Target, a DNA-binding protein from Streptomyces: MATALPARLPERYLTPEDLCRIFSVPLETVYHWRKKRTGPPAIRIGKHLRYDPAAVHAWTTQLTDAA

Starting nanobody, numbered sequentially: QVQLVESGGGLVQAGGSLRLSCAASGFTGDIITLAWYRQAPGKEREWVAAINVVLREIRYADSVKGRFTISRDNAKNTVYLQMNSLKPEDTAVYYCNVIEVDRSAVFTEYWGQGTQVTVSA

All structures and binding outcomes described here were predicted by computation, not measured.

## Mutant 1

The binder received R to V at position 59 and V to D at position 106. R59 had rested against target P26, while V106 grazed target R8 and R12. Per the model, the pair probably lowered affinity, so the starting design remained the current lead. No reliable pose emerged to explain why.

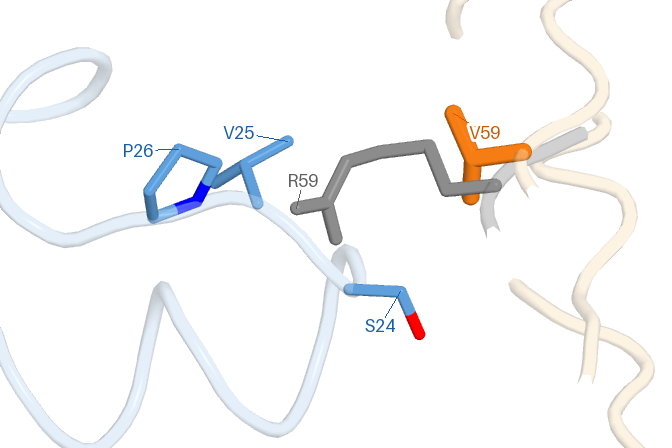
R to V at position 59 near target S24, V25 and P26, with the old side chain gray, the new orange and target residues blue. Each close-up shows one of several predicted models, with close polar atoms joined by dashes; the discussion ignores those that don't recur across predictions.

## Mutant 2

This mutant combined I to K at position 32, A to S at 50 and A to Y at 105. I32 had contacted target I22, F23 and T60; A50 brushed target S24; A105 met target A54 and H57. The prediction classed the set as strongly affinity-reducing. Its pose was uncertain, but charge against a hydrophobic patch, or added bulk, may have been costly.

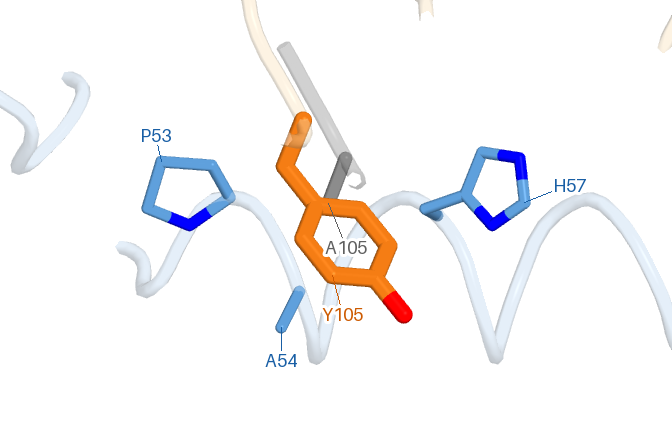
A to Y at position 105 near target P53, A54 and H57.

## Mutant 3

CDR3 received I to V at position 99 and D to S at 102. I99 had leaned on target I22, and D102 skimmed target H57. The pair was expected to improve binding and became the current lead. Both new residues kept those contacts, leaving the gain unexplained.

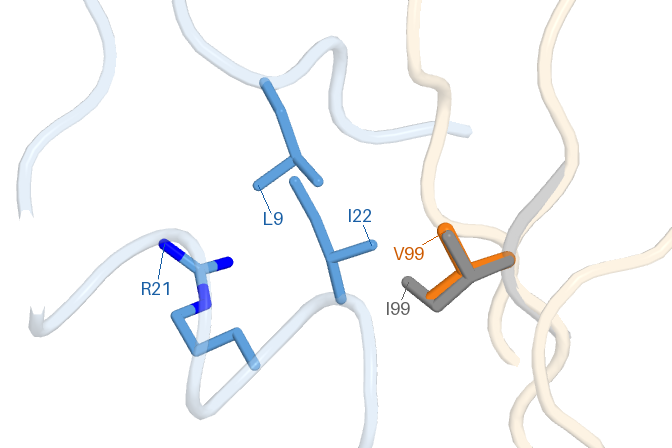
I to V at position 99 near target L9, R21 and I22.

## Mutant 4

The mutations were T to S at position 33, A to G at 35 and R to A at 56. T33 had hydrogen-bonded to the backbone of target I22, A35 grazed target S24, and R56 contacted target A67. Under these mutations, predicted binding was worse. No dependable pose resulted; trimming the side chains perhaps loosened the loops.

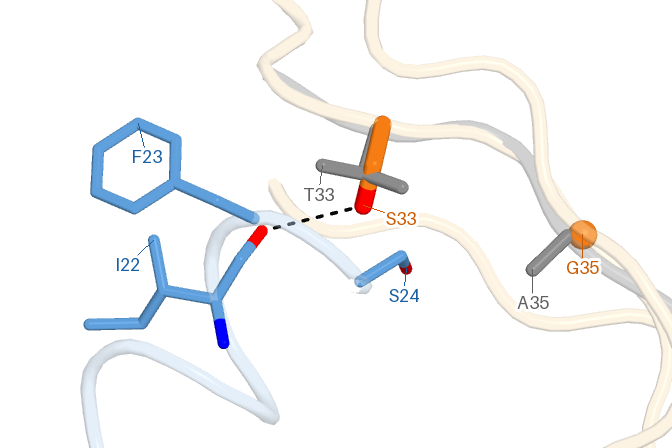
T to S at position 33 and A to G at 35 near target I22, F23 and S24.

## Mutant 5

V to R at position 106 replaced a CDR3 residue lacking any stable target contact. Per the model, it probably did not alter affinity, and it was not kept. Arginine found no lasting partner either, suggesting a peripheral position.

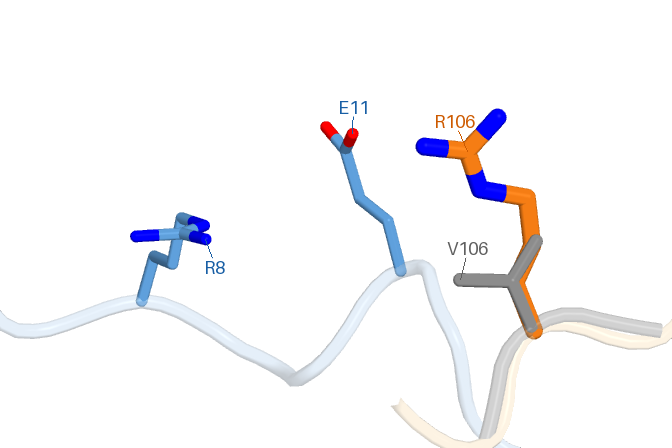
V to R at position 106 near target R8 and E11.

## Mutant 6

CDR3 received R to T at position 103, F to V at 107 and T to E at 108. F107 had nestled among target L14, I22, P53, V56 and H57; R103 grazed target H57, and T108 target P6 and A7. The computed verdict was strongly affinity-reducing. The pose was unresolved, but valine plausibly could not fill the ring's space.

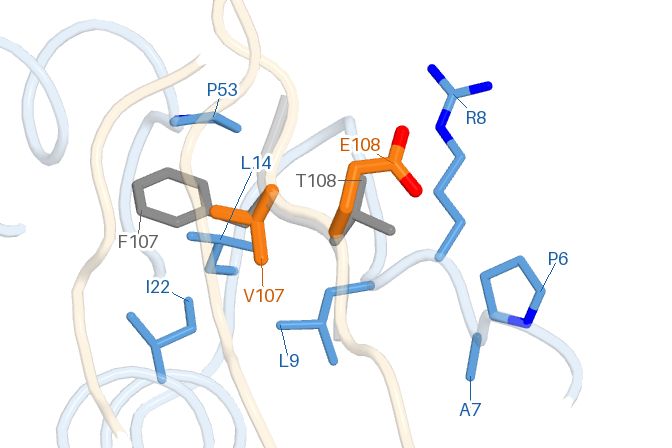
F to V at position 107 and T to E at 108, overlaid on the earlier pose, near target P6, A7, L14, I22 and P53.

## Mutant 7

I to R at position 32 accompanied V to L at 54. I32 had lain against target I22, F23 and T60, and V54 against target T60 and L63. The pair was expected to weaken binding greatly. No credible pose emerged, though charge at position 32 again seemed ill suited to nonpolar neighbors.

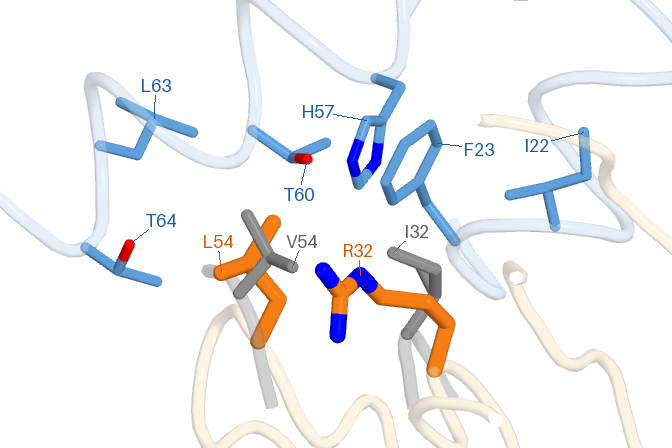
V to L at position 54 and I to R at 32 near target I22, F23, T60 and L63.

## Mutant 8

A to S at position 105 altered a CDR3 residue touching target P53, A54 and H57. Under this mutation, predicted binding was better, and the mutant became the current lead. Serine stayed against target A54 and H57 and hydrogen-bonded to the latter. Its hydroxyl probably helped by adding a polar interaction with little bulk.

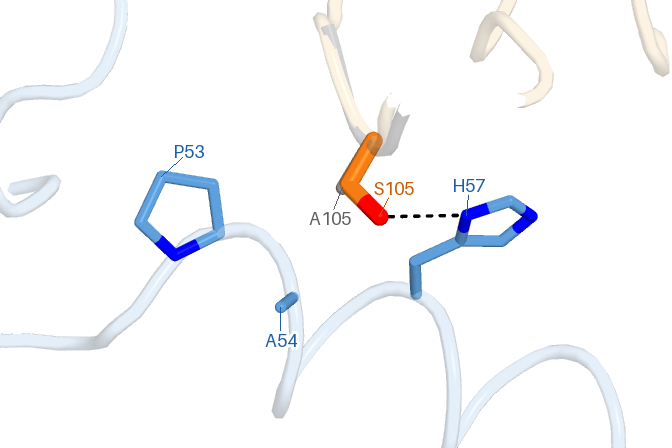
A to S at position 105 near target P53, A54 and H57.

## Mutant 9

T to I at position 33 was paired with V to F at 101. T33 had hydrogen-bonded to the target I22 backbone, and V101 rested on target H57. Per the model, affinity probably fell sharply. The binder could not be placed reliably, but isoleucine lacks a hydrogen-bonding hydroxyl, and phenylalanine may have crowded the histidine.

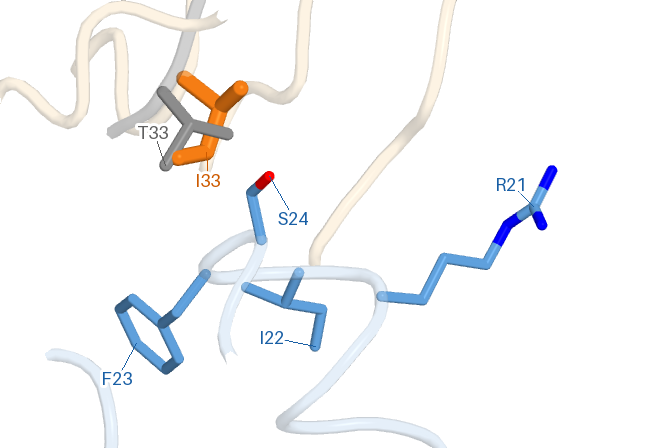
T to I at position 33 near target R21, I22, F23 and S24.

## Mutant 10

V to Q at position 101 changed only the CDR3 valine resting on target H57. The prediction marked it as strongly affinity-reducing. Although no trustworthy pose emerged, this isolated mutation suggested that the site preferred a compact, nonpolar side chain.

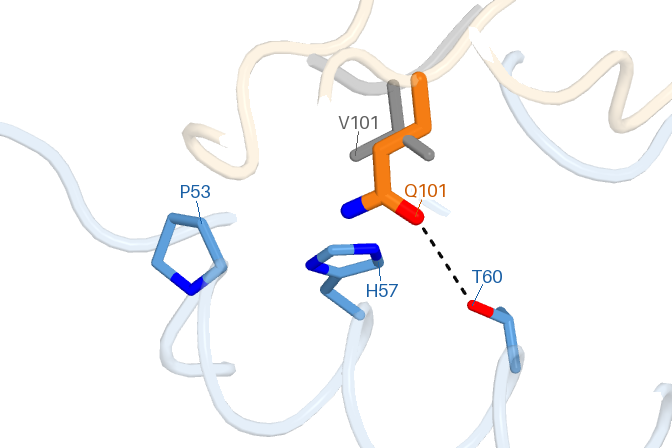
V to Q at position 101 near target P53, H57 and T60.

## Mutant 11

The mutations were D to N at position 30, N to F at 52 and T to F at 108. D30 had brushed target H57, N52 hydrogen-bonded to the target F23 backbone, and T108 had no consistent partner. The set was expected to weaken binding greatly.

F52 met target F23, W33 and W59 but lost the hydrogen bond, while F108 reached target R8. Binder I32 left target I22, and binder L55 traded target W33 for L63. The new rings may have displaced better interactions.

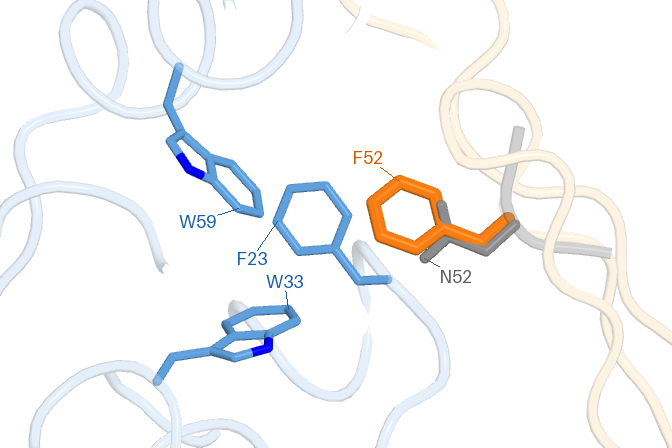
N to F at position 52 near target F23, W33 and W59.

## Mutant 12

I to W at position 32 came with R to Y at 56. I32 had contacted target I22 and F23, and R56 target A67. Under this pair, modelled binding was far worse. The pose was uncertain; tryptophan, though hydrophobic, was perhaps too large.

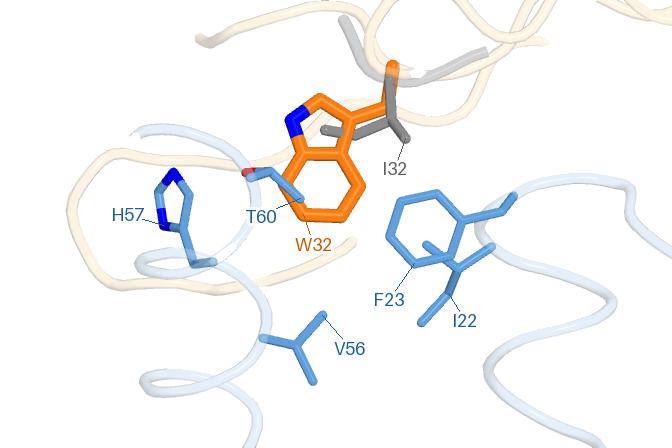
I to W at position 32 near target I22, F23 and T60.

## Mutant 13

This mutant carried I to L at position 32, T to S at 33 and R to K at 56. The original residues had engaged target I22 and F23, the I22 backbone, and A67, respectively. Per the model, the set probably lowered affinity. All three replacements made only glancing contacts and the hydrogen bond disappeared, suggesting that shape mattered even when chemistry was conserved.

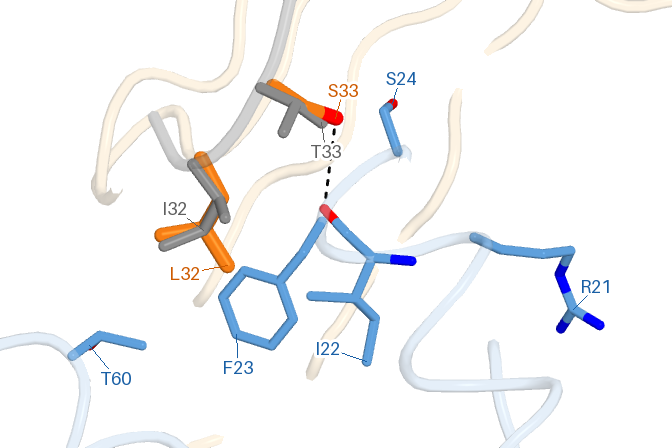
T to S at position 33 and I to L at 32 near target R21, I22, F23 and S24.

## Mutant 14

V to L at position 54 joined S to H at 105. V54 had touched target T60 and L63; S105 met target A54 and hydrogen-bonded to target H57. The computed verdict was affinity-reducing. L54 now lay against target F23 and T60, while H105 kept the bond and added target P53. The pose shifted, perhaps to accommodate the larger side chains.

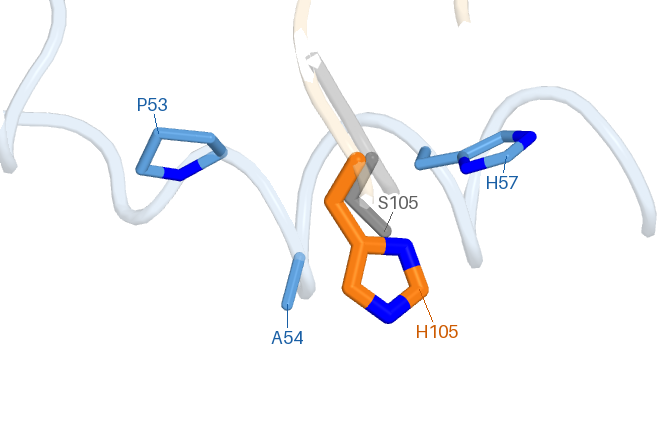
S to H at position 105 near target P53, A54 and H57.

## Mutant 15

The mutations were N to T at position 52, E to D at 109 and Y to F at 110. N52 had hydrogen-bonded to the target F23 backbone, E109 formed a salt bridge with target R21, and Y110 lacked a stable contact. The set was expected to improve binding and became the current lead.

T52 kept the hydrogen bond and also pressed against target F23, as binder V54 now did; binder R59 gained target V25. Neither D109 nor F110 held a contact. Closer packing may have outweighed the lost salt bridge, although no mutation was tested alone.

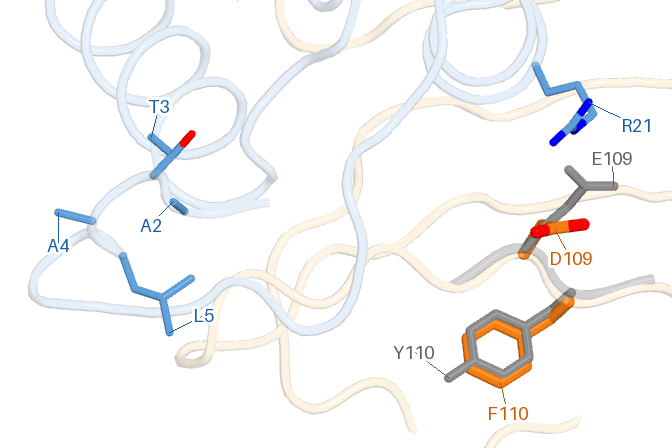
E to D at position 109 and Y to F at 110 near target A4, L5 and R21.

## Mutant 16

V to T at position 99 and V to L at 101 replaced valines touching target I22 and H57, respectively. Under this pair, predicted binding was far worse. Both contacts persisted, but binder I32 lost target I22, and binder F107 lost target P53 and H57. Added polarity or length may have disturbed neighboring packing.

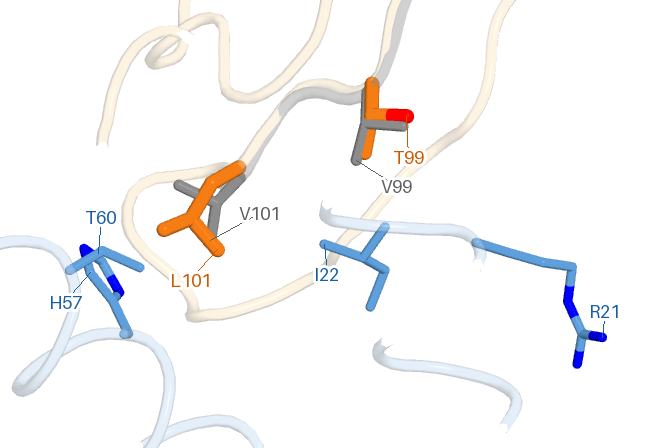
V to T at position 99 and V to L at 101 near target I22 and H57.

## Mutant 17

This mutant combined R to Y at position 59, S to T at 102 and S to Y at 105. R59 had contacted target V25, S102 skimmed target H57, and S105 hydrogen-bonded to that histidine. Per the model, affinity probably dropped steeply. No reliable pose emerged, but bulk at position 105 was again a suspect.

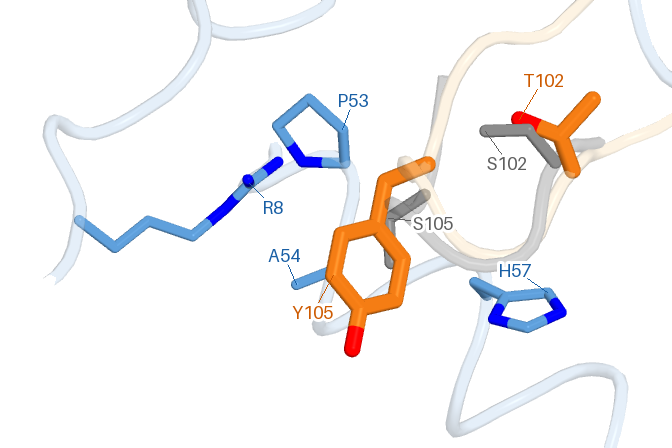
S to Y at position 105 and S to T at 102 near target P53, A54 and H57.

## The resulting design

Mutant 15, which inherited the mutations of mutants 3 and 8, was best overall. It was predicted to bind far better than the starting design, with moderate confidence in its modelled interface.

Final sequence: QVQLVESGGGLVQAGGSLRLSCAASGFTGDIITLAWYRQAPGKEREWVAAITVVLREIRYADSVKGRFTISRDNAKNTVYLQMNSLKPEDTAVYYCNVVEVSRSSVFTDFWGQGTQVTVSA

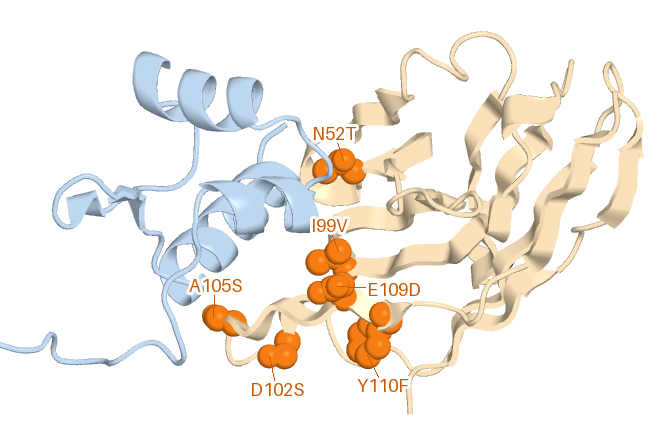
The final complex, with the target pale blue, the binder pale orange and side chains differing from the start as orange spheres.

The predictions favored closely fitted packing around target I22 and F23, supplied by the binder's branched nonpolar I32, V54 and V99, with T33 and T52 hydrogen-bonding to the target backbone. Around target H57, they favored a compact V101, a small hydrogen-bonding S105 and an aromatic F107 that also reached target I22. Binder L55 covered target W33 and W59, whereas the salt bridge to target R21 appeared dispensable.

The predictions disfavored glutamine at binder position 101. Less certainly, because the mutations came in groups, they argued against charge or altered shape at 32, replacing T33, polarity at 99, extra bulk at 52, 54, 101 or 105, and shrinking F107.